# Reading a Helix, a Strand Edge and a Proline Loop: Binder Design on a SgcJ/EcaC Family Protein

## The surface being covered

The surface our binder covers is a helix flanked by a strand edge and two loops, rich in greasy and aromatic side chains but dotted with polar groups. It belongs to a SgcJ/EcaC family oxidoreductase from Sphingomonadaceae, of which we may be seeing one domain.

Target sequence: MMTDVTDAIHALLEAQEKAWQAGNAEAFSRTAAPDIVFTNVVGLFSVGRDPFEAQHRHIFATFYRGSSMRQTVERITCVRPDVVIVNTRTQVTGFGALPPAIVAHGDTLVTRLEQVLVQRDDGWRVGAFHNVVVHPDAAAATPPPVEGRLS

The target's helix offers Asp50, Pro51, Ala54, Gln55, His58 and Ile59. Beside it lie the strand residues Leu44 and Phe45, then Thr62 and Phe63, and a loop running from Ala97 to Pro100. The binder is a small protein of 68 residues that meets this surface with two helices and the loop between them.

Starting design: SYEDLSDEELDRQIKETKEEAESAEKKFQEMERTPENLKEMSELSILGLVLWDREWRLKAEKRASEAR

A model of the two together, with the target as the first chain:
Amino acid sequence: MMTDVTDAIHALLEAQEKAWQAGNAEAFSRTAAPDIVFTNVVGLFSVGRDPFEAQHRHIFATFYRGSSMRQTVERITCVRPDVVIVNTRTQVTGFGALPPAIVAHGDTLVTRLEQVLVQRDDGWRVGAFHNVVVHPDAAAATPPPVEGRLS
Amino acid sequence: SYEDLSDEELDRQIKETKEEAESAEKKFQEMERTPENLKEMSELSILGLVLWDREWRLKAEKRASEAR
Repeated sequence: MMTDVTDAIHALLEAQEKAWQAGNAEAFSRTAAPDIVFTNVVGLFSVGRDPFEAQHRHIFATFYRGSSMRQTVERITCVRPDVVIVNTRTQVTGFGALPPAIVAHGDTLVTRLEQVLVQRDDGWRVGAFHNVVVHPDAAAATPPPVEGRLS
Repeated sequence: SYEDLSDEELDRQIKETKEEAESAEKKFQEMERTPENLKEMSELSILGLVLWDREWRLKAEKRASEAR
């Protein structure tokens, strides 16, 4: 798939990381499409940018206050020229008292995040955001596939 | 399902849910992170997530009700 799509994807991920570092839920949610579907790590499901922003505002005010998040791309799948699936492994450090279902690897919380990006007139936006905690035992069991793209 | 609630009851529950969510969030922010506090802080963080989700769902039902 084209280099400009890859550049746009990385720019979007960087914007998410910067917004997270700043604790800025408004900036974080600007990467989202207005009709984003969101499943968070505890399984709450919402539709729309407003609840997406509200959930992030809460976590940035509580257990992610002052934390940092980094994303490593594990796969980019071009389903259609205007629809891309991005899978990242996220690492959150500096978190506070986590909800019971969120199990960290010592000082690092690891998740696998799946984002479906859709091309809009004003650029690429996140149409779906689905996040899953990586349990420490599961992280050690199987390395990710070395290669693989849909093109 | 919230669709059985009157407009007055929806407004009341939206207000109450928001107040509870803000209270849980504020309490979390004021607590010192100590081993003794971790369980309560953890419970407050999940309560906040649930309450903000409920507040959004109540508001979504109110918008749907007004469209009918």

Everything here, shapes and binding effects alike, is calculated; none of it has been measured. Each variant is built on the working design, meaning the best one so far.

## Around His58 and the strand edge

The first variant puts arginine in place of Glu25 and phenylalanine in place of Leu49. Binding is predicted to be badly impaired, so the working design stays. Glu25, on helix 1, forms a salt bridge with the target's Arg57 and a hydrogen bond to His58. Leu49, on helix 2, packs against Val42, His58 and Phe63. The model gives no trustworthy pose for the new pair, but arginine probably repels the target's Arg57.

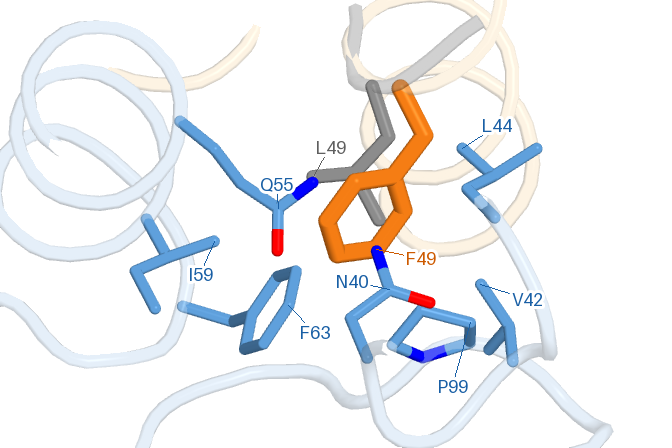
Phenylalanine in place of Leu49, with the old side chain gray, the new one orange, and target residues including Val42, Ile59 and Phe63 blue. Throughout, dashed lines are the polar contacts of just the one model drawn; the description keeps to bonds found in a majority of the models.

Next, serine takes the place of Glu25 and glutamate the place of the binder's Arg57. This variant is predicted to impair binding, and we keep what we had. The binder's Arg57 starts with a hydrogen bond to the backbone of Phe45. Again the pose can't be trusted, so the new contacts are unknown. Serine has no charge to offer the target's Arg57, which may be part of the loss.

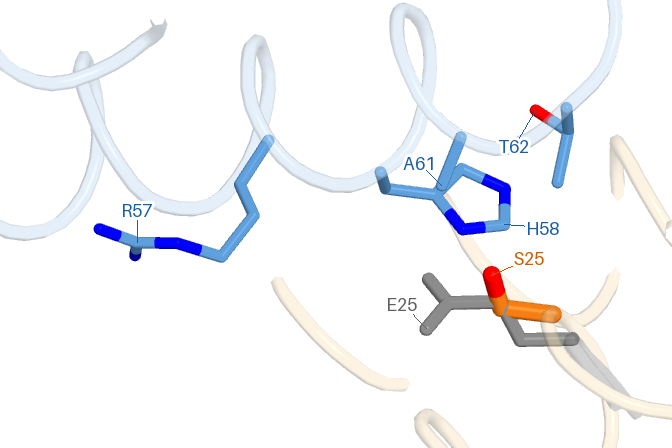
Serine in place of Glu25, shown with the target's Arg57, His58, Ala61 and Thr62.

Now a single substitution, asparagine in place of Asp53 on helix 2. It is predicted to improve binding and becomes the working design. Asp53 only packs on Leu44; Asn53 keeps that contact and adds a side-chain hydrogen bond to the backbone of Phe45. A neutral amide probably suits this strand edge better than a negative charge.

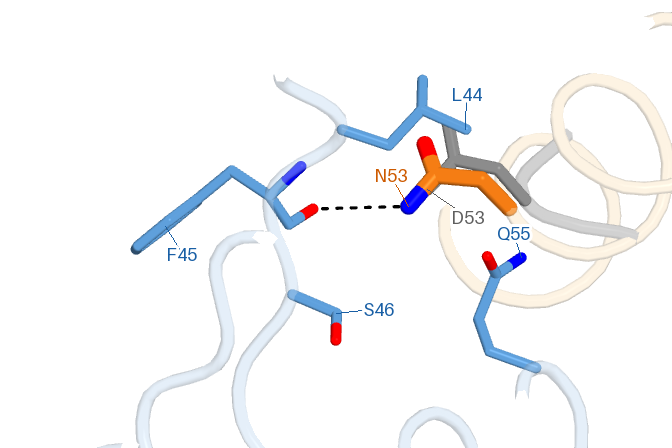
Asparagine in place of Asp53, beside the target's Leu44, Phe45, Ser46 and Gln55.

## Along the Ala97 to Pro100 loop

Three substitutions come together here: methionine in place of Leu38, arginine in place of Met41 and asparagine in place of Leu44, all on helix 2. The prediction is a large loss of binding, and the variant is dropped. Met41 packs on Ala97, while Leu38 only grazes Ala97 and Leu44 only grazes His58. No reliable pose emerges. Placing a charge and a polar amide where greasy side chains sat is a likely problem, though we can't say which change matters most.

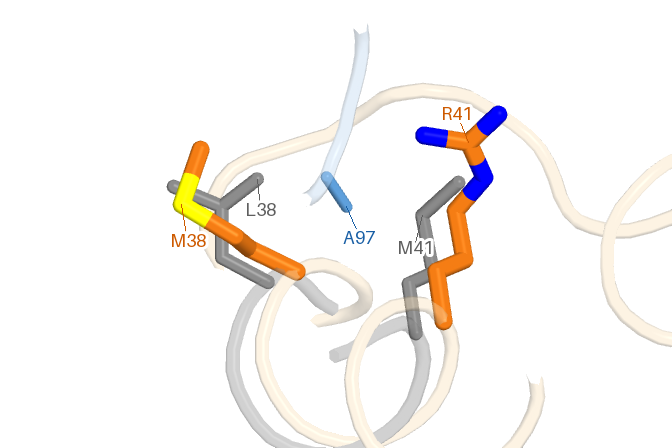
Arginine in place of Met41 and methionine in place of Leu38, near the target's Ala97.

The following variant has leucine in place of Phe28, tryptophan in place of Ile46 and threonine in place of Gly48. Binding is again predicted to be much impaired, and the working design stands. Phe28, on helix 1, packs on Thr62, Phe63 and Ala97, but Leu28 holds no steady contact. Trp46 keeps its predecessor's neighbors, Val42, Pro99 and Pro100, and Thr48 still only grazes His58. The backbone hydrogen bonds from Ser45 to His58 and from Leu49 to Gln55 also disappear. Losing the aromatic ring at 28 may contribute, but three changes are mixed here.

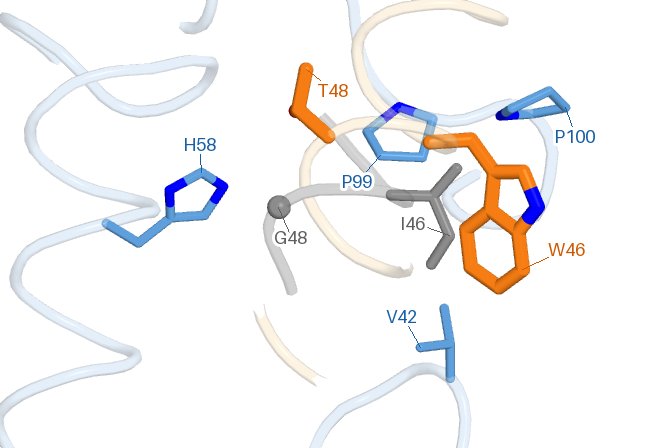
Tryptophan in place of Ile46 and threonine in place of Gly48, with the target's Val42, His58, Pro99 and Pro100.

## From the loop to the start of the target's helix

This variant places methionine for Arg33, in the binder's loop, with tyrosine for Glu55 and phenylalanine for Trp56 on helix 2. It is predicted to improve binding, and all three are carried forward. Met33 gives up a hydrogen bond to the backbone of Phe95, keeps Gly96 and adds Ala97. Position 55 has no steady contact before or after. Trp56 packs on Ser46, Val47 and Pro51, whereas Phe56 settles on Asp50, Pro51 and Ala54. A smaller aromatic ring may fit better there, but the three changes share the credit.

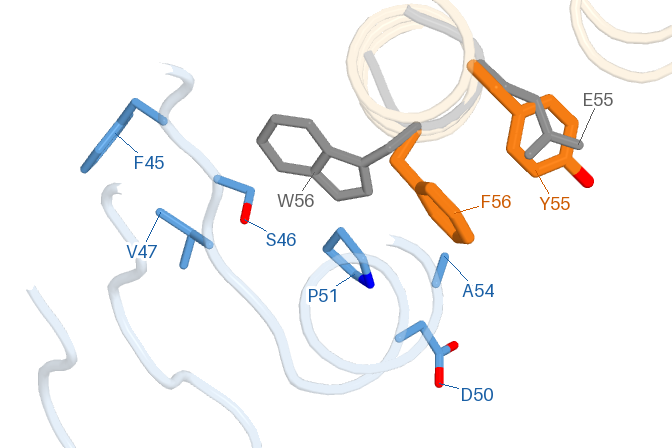
Phenylalanine in place of Trp56 and tyrosine in place of Glu55, near target residues including Asp50, Pro51 and Ala54.

With threonine in place of Phe28 and glutamine in place of Leu49, binding is predicted to be impaired, and the variant is set aside. Thr28 keeps Thr62 but loses Phe63 and Ala97. Gln49 does rather well on paper, gaining a hydrogen bond to Asn40 and contact with Ile59 while keeping its backbone bond to Gln55. The small threonine probably leaves Phe63 poorly covered, though the pair was never separated.

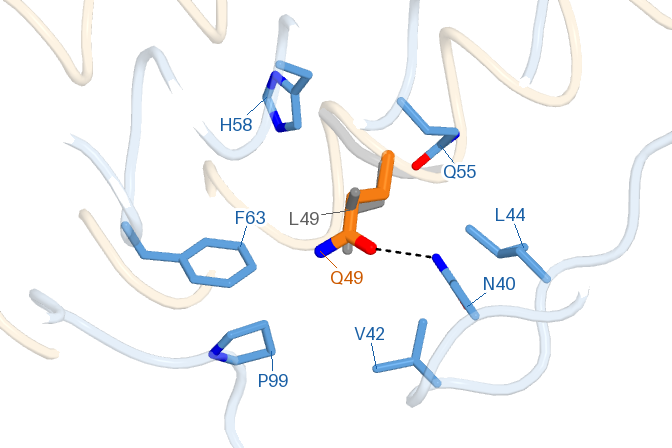
Glutamine in place of Leu49, with target residues including Asn40, Gln55, His58 and Phe63.

What about valine in place of Asn53, on its own? The predicted effect is impaired binding, and Asn53 remains. Val53 still packs on Leu44 and adds Gln55, but it loses the hydrogen bond to the backbone of Phe45. Valine's side chain cannot form one, which is a plausible reason for the loss.

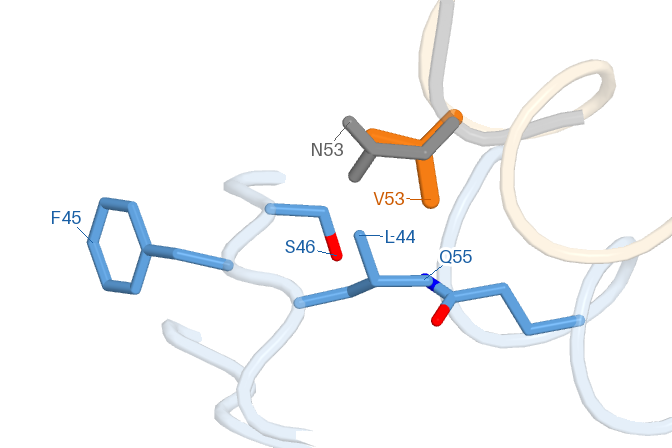
Valine in place of Asn53, beside the target's Leu44, Phe45, Ser46 and Gln55.

## His58, Phe63 and the prolines

Here aspartate replaces Glu25 and leucine replaces Ile46. Binding is predicted to be impaired, so neither is kept. Asp25 preserves the hydrogen bond to His58 but no longer packs on His58 or Ala61, perhaps because it is shorter. Leu46 keeps Pro99 and Pro100 and loses Val42. Which change costs more is open.

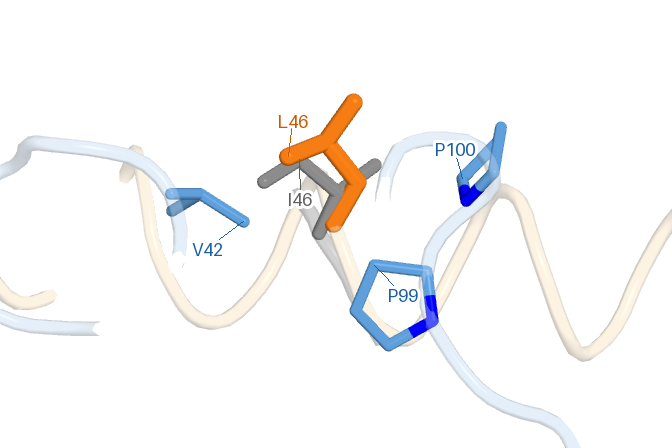
Leucine in place of Ile46, with the target's Val42, Pro99 and Pro100.

Next come leucine in place of Glu25, leucine in place of Gln29 and valine in place of Ser45. The variant is predicted to bind far less well, and it goes no further. Leu25 loses the hydrogen bond to His58, and Leu29 loses the one to the backbone of Ala61. Val45 keeps its own backbone bond to His58 but drops the side-chain bond to the backbone of Ala97, along with Pro99. These greasy side chains cannot replace the lost hydrogen bonds, a likely shared cost.

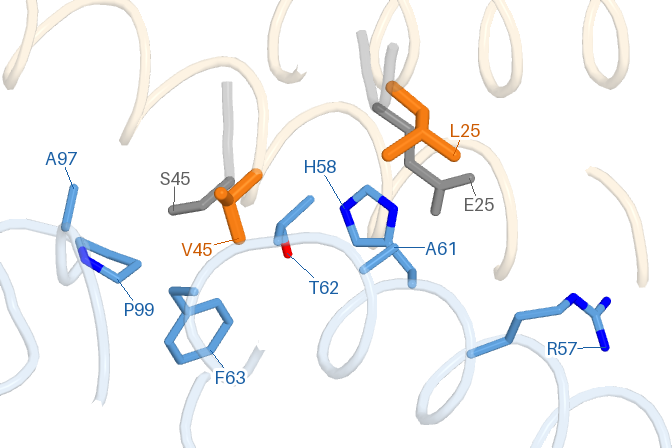
Valine in place of Ser45 and leucine in place of Glu25, with target residues including His58, Ala61, Phe63 and Pro99.

Asparagine in place of Ser42 and tryptophan in place of Ser45 form the next pair. Binding is predicted to be impaired, and the working design holds. Asn42 trades a hydrogen bond to the backbone of Leu98 for packing on Pro99 and Pro100. Trp45 spreads over Val42, Ile59, Phe63, Pro99 and Ile102, and bonds to Thr62. Yet Phe28 loses Ala97, and Ile46 loses both prolines. Tryptophan's bulk may push neighbors aside.

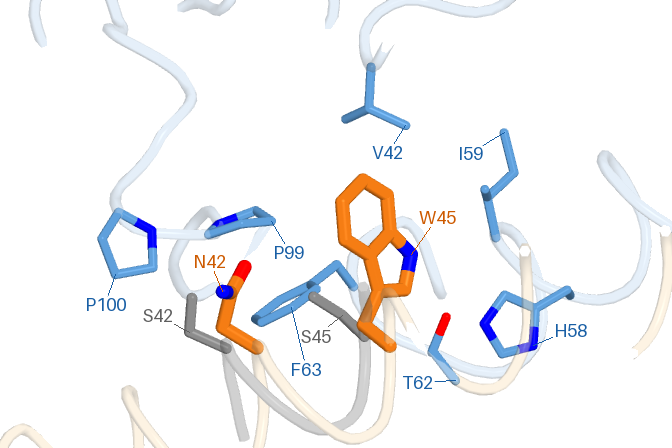
Tryptophan in place of Ser45 and asparagine in place of Ser42, with target residues including Ile59, Phe63, Pro99 and Pro100.

Tyrosine in place of Ser42 is tested alone, and binding is predicted to be greatly impaired; serine stays. Tyr42 packs on Ala97, Leu98, Pro99 and Pro100 but loses the bond to the backbone of Leu98. Ser45 also loses its bond to the backbone of Ala97. A side chain this large is probably too much for the spot.

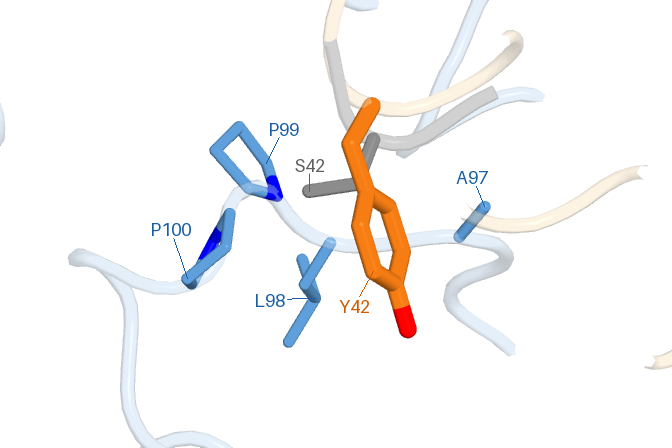
Tyrosine in place of Ser42, against the target's Ala97, Leu98, Pro99 and Pro100.

## Between Asp50 and Phe63

Arginine in place of Phe56 is another lone substitution, with a large predicted loss of binding. It is rejected. Phe56 packs on Asp50, Pro51 and Ala54, and with arginine the pose is no longer dependable. A possible attraction to Asp50 evidently doesn't rescue the model; the missing aromatic ring is the likelier issue.

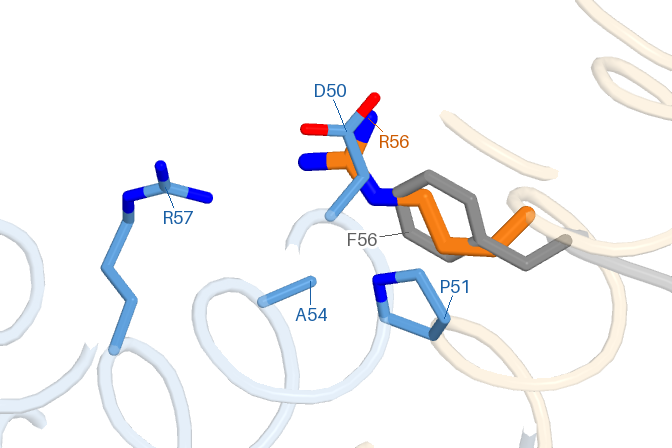
Arginine in place of Phe56, near the target's Asp50, Pro51, Ala54 and Arg57.

Phenylalanine now replaces Ser45, and glutamate replaces the binder's Arg57. Binding is predicted to improve, and this becomes the working design. Phe45 keeps the backbone bond to His58 and packs on His58, Ile59, Phe63 and Pro99, at the price of Ser45's bond to the backbone of Ala97. Met33 and Leu38 also move onto Phe63. Position 57 has no steady contact before or after. An aromatic ring probably suits this greasy patch, although the two changes were not tested apart.

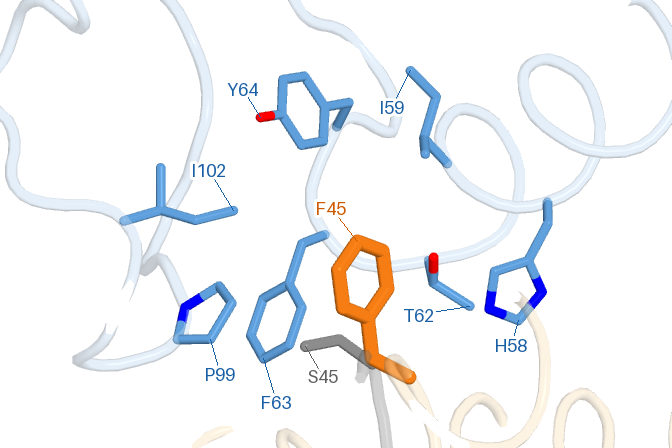
Phenylalanine in place of Ser45, with target residues including His58, Ile59, Phe63 and Pro99.

Arginine in place of Leu38 joins tryptophan in place of Phe45. The prediction is much weaker binding, and both are discarded. Arg38 leaves Phe63 for Pro100. Trp45 keeps every contact of Phe45 and adds Val42, Thr62 and Ile102, so its contacts don't explain the loss. Swapping a greasy side chain for a charged one at 38 may.

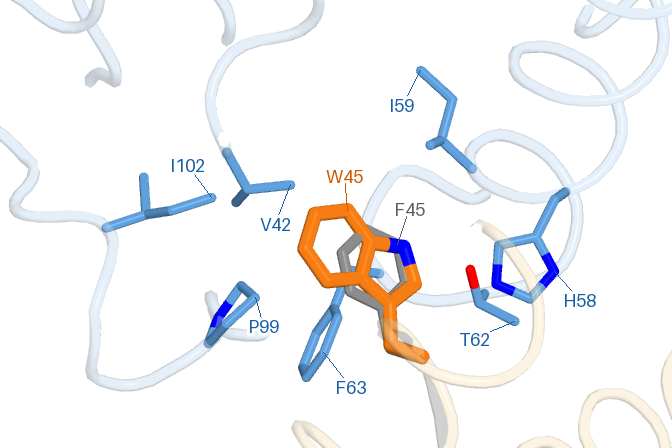
Tryptophan in place of Phe45, with target residues including Val42, Thr62, Phe63 and Ile102.

Alanine in place of Phe28 stands alone, and it too is predicted to impair binding severely. Phe28 remains. Ala28 still reaches Thr62 but not Phe63, and Met33 and Leu38 also leave Phe63. Alanine is probably just too small to cover that ring.

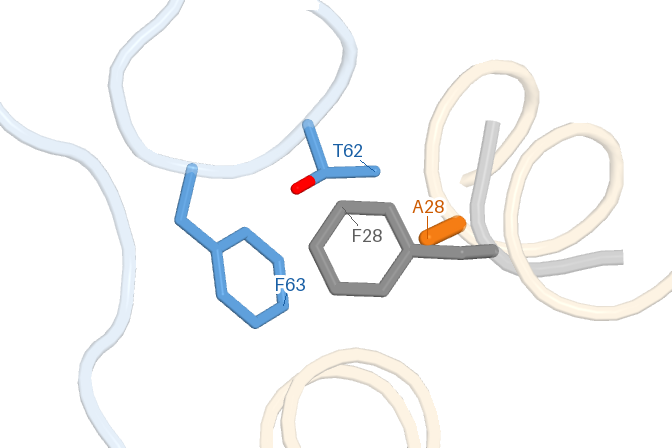
Alanine in place of Phe28, beside the target's Thr62 and Phe63.

Last, phenylalanine replaces Glu25 and isoleucine replaces Phe56. Binding is predicted to be strongly impaired, and the working design is unchanged. Without a credible pose, the new contacts stay unknown. Phe25 cannot offer His58 a carboxylate, and Ile56 has no aromatic ring; either could matter.

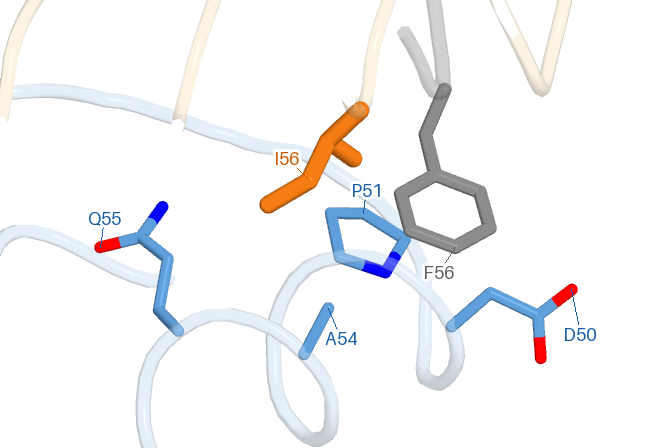
Isoleucine in place of Phe56, with the target's Asp50, Pro51, Ala54 and Gln55.

## The finished interface

The best design overall is the one that gained Phe45 and Glu57, on top of Asn53, Met33, Tyr55 and Phe56. It is predicted to bind far better than the start, with a confidently modelled interface.

Final design: SYEDLSDEELDRQIKETKEEAESAEKKFQEMEMTPENLKEMSELFILGLVLWNRYFELKAEKRASEAR

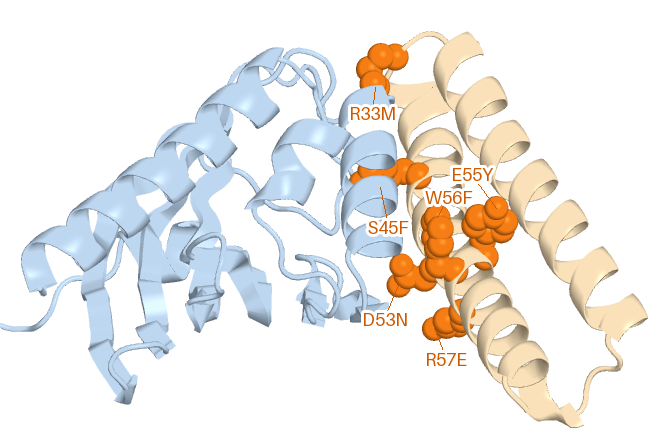
The whole final complex, target pale blue and binder pale orange, with the side chains that differ from the start as orange spheres.

## What this target wants from a binder

The predictions favor an aromatic side chain at 28 to cover Phe63; leucine, threonine and alanine all do worse, alanine on its own. At 53 they favor asparagine, which bonds to the backbone of Phe45, over both aspartate and valine, each compared singly.

At 56, phenylalanine is favored against Pro51 and Ala54. Arginine fails there alone, while the evidence on tryptophan and isoleucine comes from mixed variants. At 45, phenylalanine looks best over His58, Ile59 and Phe63, but every change there had company. Tryptophan is in two losing variants despite its many contacts, so more contact is not automatically better.

Glu25 is worth keeping for His58: five replacements all sit in losing variants, though never alone. Position 42 favors a small serine near Leu98, and clearly not tyrosine. Leu49 and Ile46 are also best left alone, with less certainty, and greasy side chains seem to suit 33 and 38.

Avoid placing charge in the greasy patch, shrinking Phe28, or crowding the proline loop. Positions 55 and 57 touch nothing steadily in the later models, so their changes teach little about contact.